Biochemist: The target is the peptidase C4 domain of genome polyprotein 1 from Barley yellow mosaic virus: ISFGASTGILLSQVGVDVATRVGRICIGTFNMNCYFYSDWILVPGHLQDRSGNVTIQFPDQTVQTTTDALNANGVKRFYGLDVIAIRRPAILRPRTKLVKAFAIEEPVIAQMVFVDAQGVRKFTQSDWARKEENSGRWSHKISTVLGMCGCPVLDVGKNRLIGIHVATNYTKKRNEFQPFTQEVVDFINGPGTKIPYCPWVFDRPACGYSSHNALF

The starting minibinder is: QARIEVENYSGRFNEKKGQEFVDRELEEFRKNPNPKEMEKILYDGLSQLMKENGQKDDADNRLFAKVLAELILEALKQLNQ

Modelled complex:
Amino acid sequence: ISFGASTGILLSQVGVDVATRVGRICIGTFNMNCYFYSDWILVPGHLQDRSGNVTIQFPDQTVQTTTDALNANGVKRFYGLDVIAIRRPAILRPRTKLVKAFAIEEPVIAQMVFVDAQGVRKFTQSDWARKEENSGRWSHKISTVLGMCGCPVLDVGKNRLIGIHVATNYTKKRNEFQPFTQEVVDFINGPGTKIPYCPWVFDRPACGYSSHNALF
Amino acid sequence: QARIEVENYSGRFNEKKGQEFVDRELEEFRKNPNPKEMEKILYDGLSQLMKENGQKDDADNRLFAKVLAELILEALKQLNQ
Repeated sequence: ISFGASTGILLSQVGVDVATRVGRICIGTFNMNCYFYSDWILVPGHLQDRSGNVTIQFPDQTVQTTTDALNANGVKRFYGLDVIAIRRPAILRPRTKLVKAFAIEEPVIAQMVFVDAQGVRKFTQSDWARKEENSGRWSHKISTVLGMCGCPVLDVGKNRLIGIHVATNYTKKRNEFQPFTQEVVDFINGPGTKIPYCPWVFDRPACGYSSHNALF
Repeated sequence: QARIEVENYSGRFNEKKGQEFVDRELEEFRKNPNPKEMEKILYDGLSQLMKENGQKDDADNRLFAKVLAELILEALKQLNQ
């Protein structure tokens, strides 16, 4: 643990392992972070209802594809949660799981690993994260910037992945992440069977969001 | 004095040698800050340390060395201000 930003910086192996799986996903002008876990690329479920060309960037590989190709290969949506799992495109090199995902129920000291708009990988400070009373989300006061949505949240005390960053709540002046539920953990740790319940874009109003309508 | 601490729980490289390497490169960066040259030096040095510690030259280990080199370089820039 570092003793002040100006005098020391701690680079832990677990944090570096997480950093090797953080990337960016871009669709048109919309971009955010994503996380490569097993055969899946995890992103927030509140992606805008956009179609077309997709760029997915990891440290050692950039993939050009389309929303149609991602849908055809498989996308899993978790109803009521702000997370979806995109099946790894075949052209993207497989990567082993280095830091396991867990569903948590107790407050933890959390840290995030993200890629900024310039492509630079960074760690946030650590802070307490806790469950919010009337929401399936957890909150923290770690400073965030736009584009950090999709980055993984690490429980630093137990070296485990616990969710992805999804929002700033301006009314309550806090940042929120989507914790992994046991359903999500079971799916992404499973044998990789693809049975998408919803396509990439919603065809029903209750499945998520679209800018104006249920497209695709 | 300011430093970059490198922890190595899985034993990818000898932790003492890794720390000595990073400490030396921080000192060299202070004398002559050249980010592109330093990134290559860091990658090559970390790769060599991992090889000396019996690690395979596979895609995952190259990715680890690349990302760690980038993170160290960013830390060197912050400490050199």

Structural biologist: All structures and binding effects here are computed predictions, with no experimental measurement behind them.

Biochemist: What does S10Y do in the first trial?

Structural biologist: It is expected to make little difference. In a binder loop, Ser10 only grazes target Gln13, whereas tyrosine lies against target Gln13 and Asp17 and hydrogen-bonds to that glutamine through its backbone. The added contact brings no clear advantage, so the starting design remains the baseline.

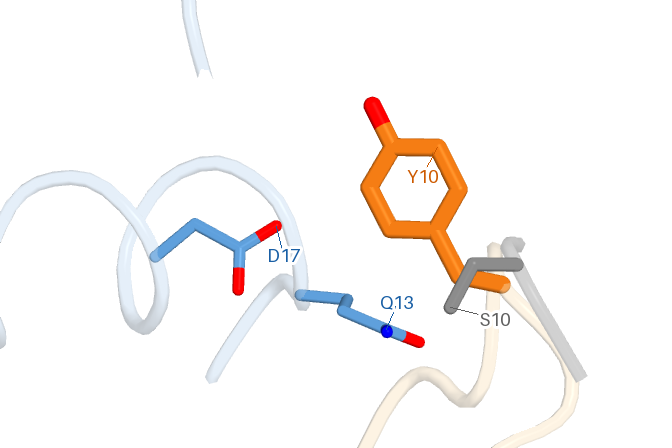
S10Y beside target Gln13 and Asp17, with the old side chain gray, the new one orange and target residues blue. The close-ups each come from a single predicted structure, whose polar contacts are dashed; the discussion ignores those that don't recur across predictions.

Biochemist: What about E5I with N8Q?

Structural biologist: Predicted binding stays level, and neither is kept. Binder position 5, in the first strand, makes backbone hydrogen bonds with target Ile9 and Leu11 and touches target Leu10 with either side chain. Bonds between backbones can survive such a replacement, which may explain the tolerance. Binder loop position 8 still just brushes target Gln13.

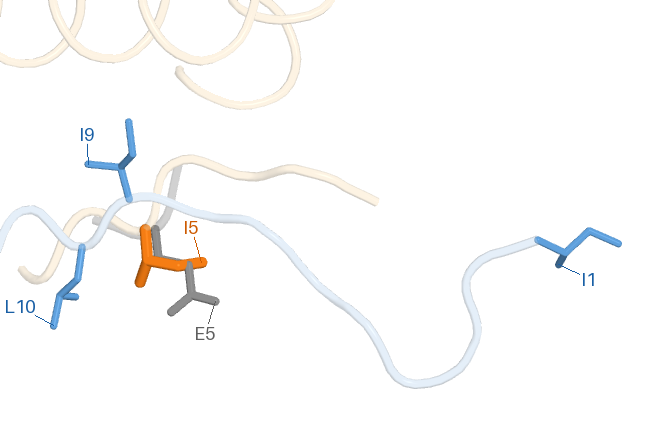
E5I with target Ile1, Ile9 and Leu10.

Biochemist: And E5M with L63R?

Structural biologist: This pair is expected neither to help nor to hurt, so the baseline stands. Methionine preserves the strand contacts. In the binder's third helix, Arg63 retains leucine's contacts with target Thr20, Pro59 and Asp60 and adds a salt bridge to that aspartate. However, it approaches the positive target Arg95, and the binder's own Asp60 loses its bridge to target Arg93, so the effects may cancel.

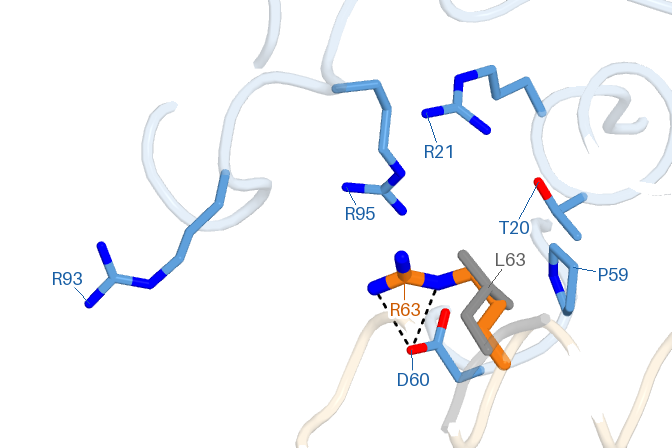
L63R among target Thr20, Pro59, Asp60, Arg93 and Arg95.

Biochemist: How does Y9F fare?

Structural biologist: It is expected to help, and it enters the baseline. The binder's loop residue Tyr9 hardly reaches target Gln13, but phenylalanine settles against target Leu11, Ser12, Gln13 and Val16. Losing the hydroxyl may let the ring sit closer to this partly nonpolar patch, at least with these neighbors in the loop.

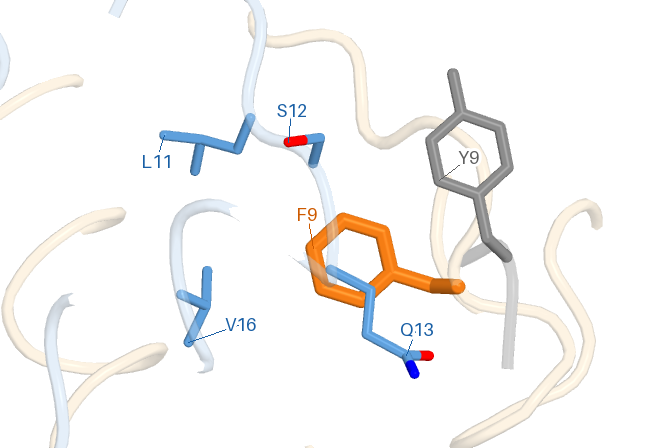
Y9F with target Leu11, Ser12, Gln13 and Val16, the old binder overlaid on the new pose.

Biochemist: What comes of A59P with L71I?

Structural biologist: No real change is expected, and both third-helix replacements are dropped. Proline meets target Arg93 as alanine does. Isoleucine keeps target Val16 and Phe123 while exchanging target Arg121 for Leu11, apparently an even trade.

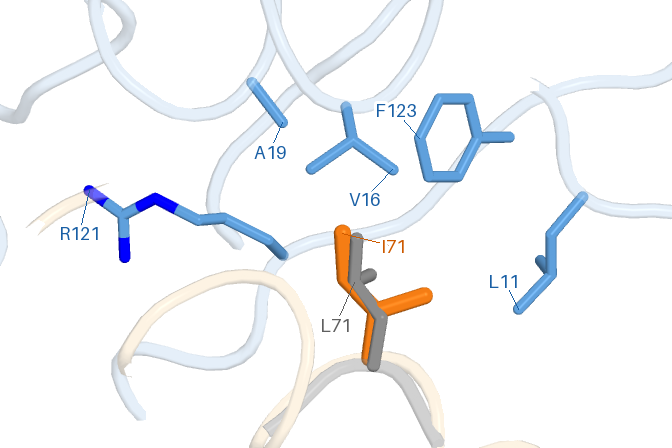
L71I among target Leu11, Val16, Ala19, Arg121 and Phe123.

Biochemist: And E7K together with N8G?

Structural biologist: Together they are expected to help, so both are carried forward. The contacts don't explain why. In the binder strand, Lys7 touches target Leu10 and pairs with the backbone of target Leu11 just as glutamate does, and binder position 8 remains at the fringe of target Gln13. Reversed charge or glycine's backbone freedom could matter, but neither replacement can be credited alone.

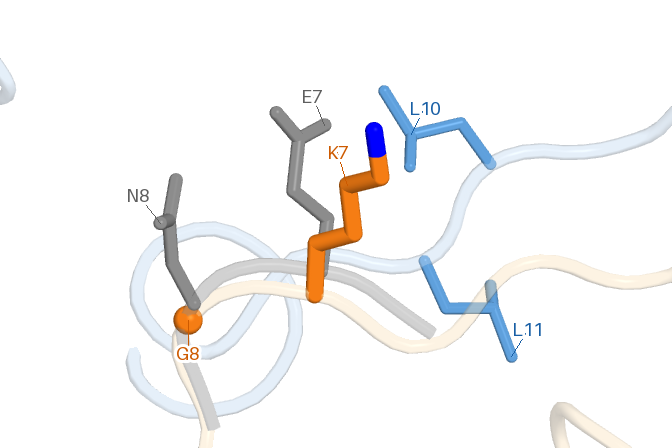
E7K and N8G with target Leu10 and Leu11.

Biochemist: What do R3K and V6L do?

Structural biologist: They are expected to help slightly, and both join the baseline. Binder position 3, just before the strand, keeps its backbone bond to target Ile9, and position 6, within it, still rests on target Leu11. Binder Lys7 gains a backbone bond to target Gln13, which suggests slightly better strand pairing without showing which replacement is responsible.

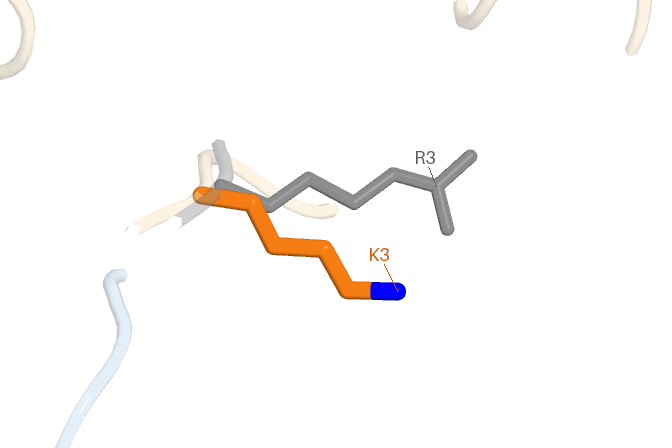
Close-up of R3K in the binder.

Biochemist: How about E74L?

Structural biologist: The prediction is essentially unchanged, so glutamate stays. Binder Glu74, in the third helix, lies against target Val120, while leucine only skims target Val120, Arg121 and Lys122. The more hydrophobic side chain seems to find no snug seat.

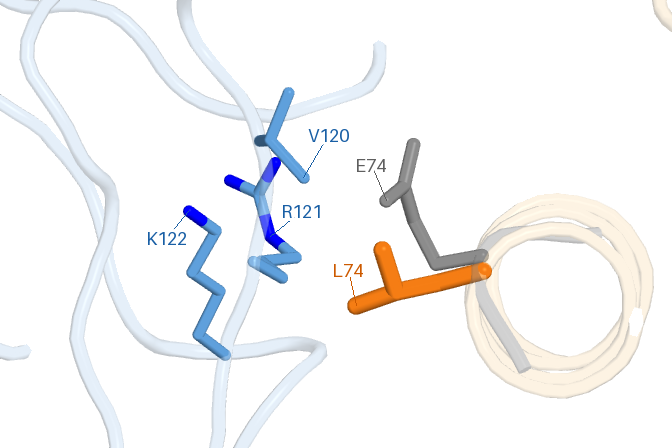
E74L near target Val120, Arg121 and Lys122.

Biochemist: What happens with F9Y on this baseline?

Structural biologist: Little effect is expected, and the binder keeps Phe9. Tyrosine gives up target Val16 but still contacts target Leu11, Ser12 and Gln13, hydrogen-bonding to the backbone of the first two. Those bonds may compensate. Phenylalanine's earlier advantage thus seems to depend on the surrounding binder sequence, which now differs.

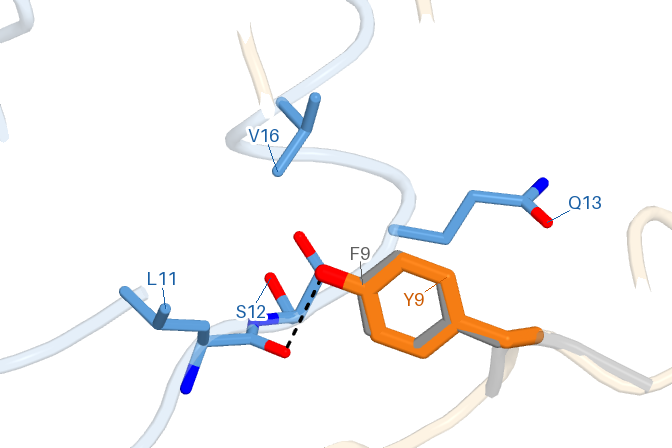
F9Y with target Leu11, Ser12, Gln13 and Val16.

Biochemist: And E70I with A75V?

Structural biologist: That pair is expected to hurt badly and is rejected. In the binder's third helix, Glu70 has a marginal contact with target Arg121 that isoleucine lacks. Binder Val75 touches target Ile9 as alanine does, but binder Gln78 loses its contact with that residue. The branched valine might crowd the helix against the target, or removing a negative charge near arginine might cost something. This trial cannot separate the two.

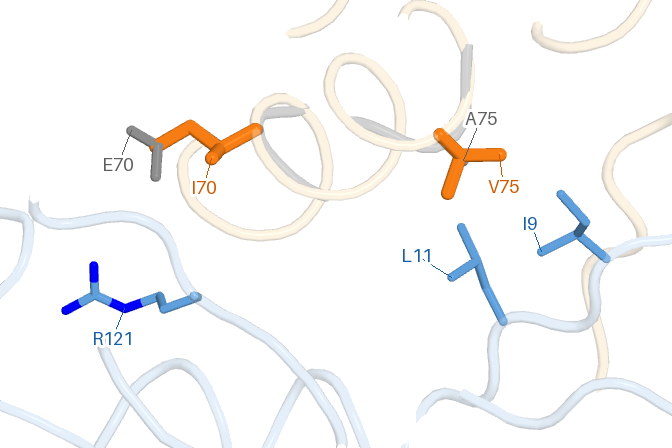
A75V and E70I with target Ile9, Leu11 and Arg121.

Biochemist: What about K7Y with F64Y?

Structural biologist: Binding is expected to stay much the same, so neither is adopted. Binder Tyr7 keeps the backbone bonds but leans on target Ser12 instead of Leu10. In the third helix, binder Phe64 contacts target Gln13 and Val16. Tyrosine there spreads across target Val16, Asp17, Thr20 and Leu98, hydrogen-bonding to that aspartate and the target Gln13 backbone. Losses elsewhere, including a salt bridge from binder Asp60 to target Arg21, may offset this.

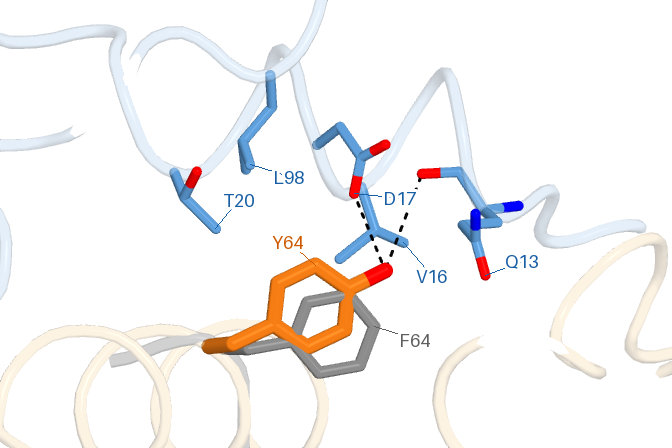
F64Y among target Gln13, Val16, Asp17, Thr20 and Leu98.

Biochemist: How does G8L compare?

Structural biologist: This replacement is expected to hurt, so glycine remains. Either residue makes only glancing contact with target Gln13, which offers no explanation. The binder loop may prefer a shape that glycine adopts more easily than leucine.

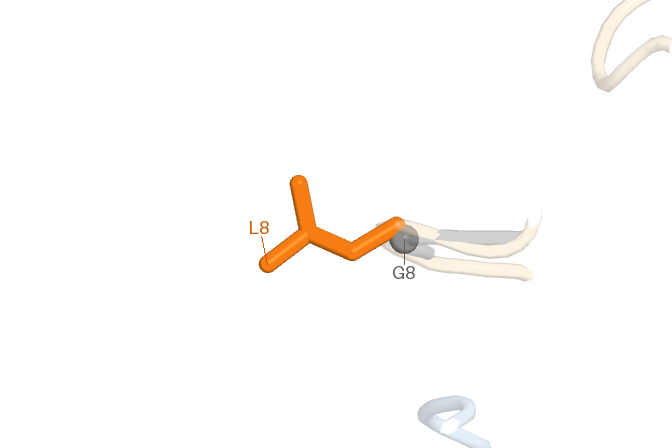
Close-up of G8L in the binder.

Biochemist: What does I4N do?

Structural biologist: It is expected to hurt severely and is discarded. In the binder strand, Ile4 sits against target Leu11, whereas asparagine finds no lasting contact. The binder shifts, and its Lys3 and Glu5 lose their backbone bonds to target Ile9. The hydrophobic contact probably helps hold the paired strands in place.

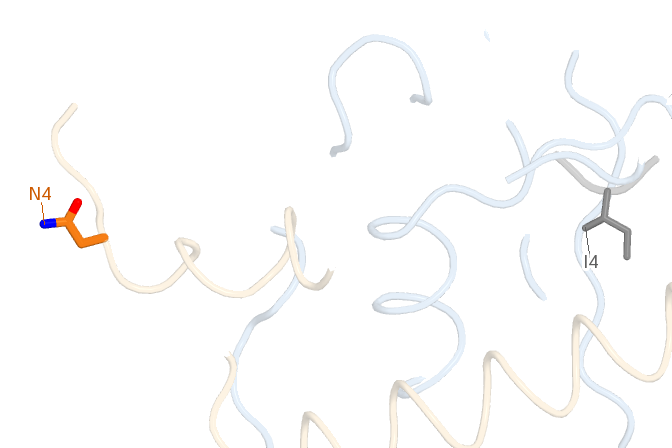
I4N, with the old binder overlaid on the new pose.

Biochemist: And V67I with L71F?

Structural biologist: The expected effect is negligible, leaving the baseline as it is. In the third helix, binder position 67 keeps target Thr20 and Pro59 and trades target Ala19 for Val16 and Arg121. Binder Phe71 adds target Ile1, Leu11 and Ala19 to leucine's partners. This surface seems to accept extra bulk without rewarding it.

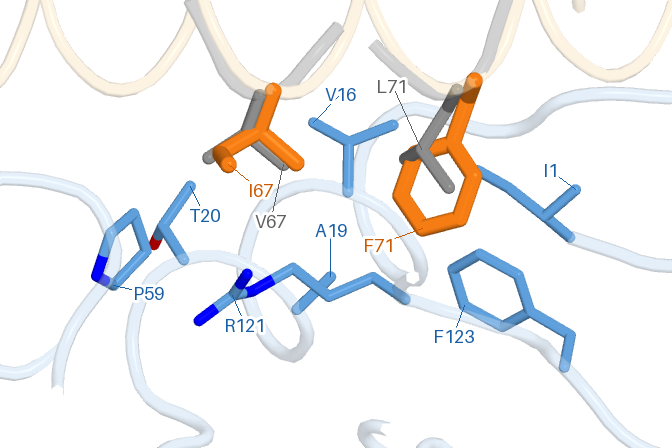
L71F and V67I with target Ile1, Val16, Ala19, Thr20, Pro59, Arg121 and Phe123.

Biochemist: What if L71F is paired with V67F?

Structural biologist: Again no appreciable change is expected, and neither is retained. Binder Phe67 keeps valine's partners and adds target Arg121, while binder Phe71 makes the same broad contacts. Binder Lys7 loses its backbone bond to target Gln13, so fitting both rings may carry a price elsewhere.

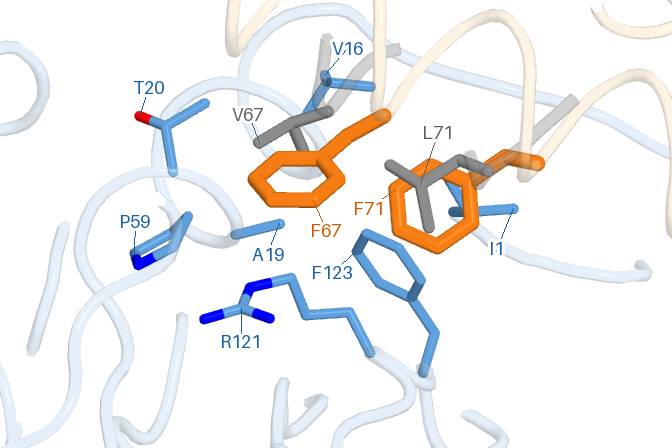
L71F and V67F with target Ile1, Val16, Ala19, Thr20, Pro59, Arg121 and Phe123.

Biochemist: How do Q1G and A65I fare?

Structural biologist: They are predicted to be neutral and are left out. The binder's first residue scarcely meets target Thr7 in either form, and its position 65, in the third helix, has no consistent target contact before or after.

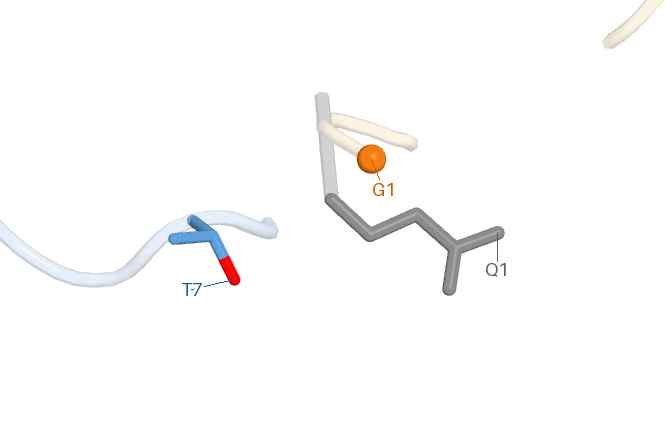
Q1G near target Thr7.

Biochemist: What about I4T?

Structural biologist: Threonine is expected to hurt, though less than asparagine, so isoleucine stays. It still touches target Leu11. Its branched shape suits a strand, as isoleucine's does, but it is smaller and more polar, so it probably covers that leucine less well.

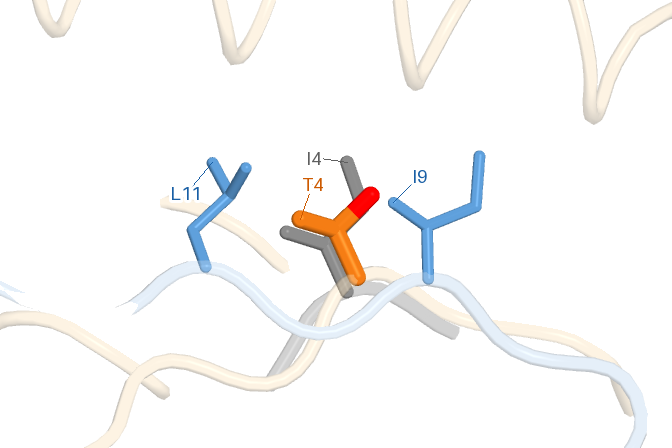
I4T beside target Ile9 and Leu11.

Biochemist: And K36E with A59P?

Structural biologist: Neither help nor harm is expected, and the baseline holds. Binder position 36, in the second helix, makes no stable target contact with either charge. Proline again takes over alanine's contact with target Arg93.

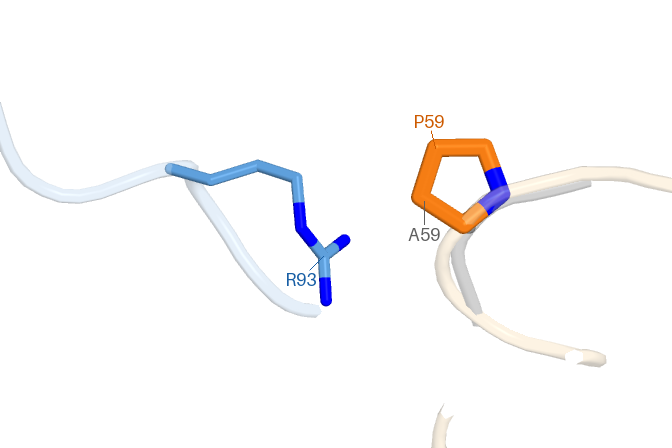
A59P beside target Arg93.

Biochemist: What is the effect of F64T?

Structural biologist: Predicted binding hardly moves, and phenylalanine is kept. Its ring lies against target Gln13 and Val16, while threonine only brushes target Val16 and Thr20. The ring therefore appears dispensable, despite its place in the interface.

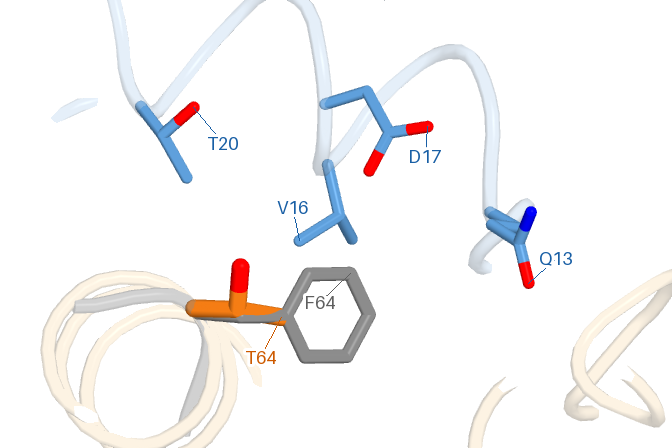
F64T with target Gln13, Val16, Asp17 and Thr20.

Biochemist: Which design ranks best overall?

Structural biologist: The one carrying R3K, V6L, E7K, N8G and Y9F, which is predicted to bind far better than the start, with a confidently modeled interface: QAKIELKGFSGRFNEKKGQEFVDRELEEFRKNPNPKEMEKILYDGLSQLMKENGQKDDADNRLFAKVLAELILEALKQLNQ

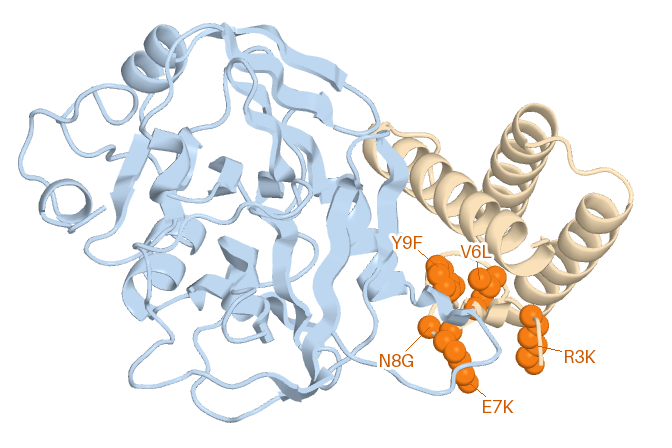
The final complex, with the target pale blue, the binder pale orange and side chains that differ from the start as orange spheres.

Biochemist: What does this target want from a binder?

Structural biologist: The predictions favor an extended segment whose backbone, at binder positions 3, 5 and 7, pairs with target Ile9, Leu11 and Gln13. Side chains at those positions can vary, while the hydrophobic binder Ile4 and Leu6 between them cover target Leu11. In the following binder loop, they favor glycine at 8, which comes in alongside Lys7, and an aromatic ring at 9, where tyrosine matches phenylalanine in the final sequence. Binder Arg12 pairs with target Asp17.

The binder's third helix supplies the other main surface. Its nonpolar Leu63, Val67, Leu68 and Leu71 cover target Val16, Ala19, Thr20, Pro59 and Phe123, and its acidic Asp60 meets target Arg21 and Arg93. Binder Ala75, Gln78 and Leu79 gather around target Ile9. Larger side chains at binder positions 63, 64, 67 and 71 bring no predicted gain in the combinations tried.

The predictions argue against a polar residue at binder position 4, leucine at 8, and isoleucine at 70 combined with valine at 75.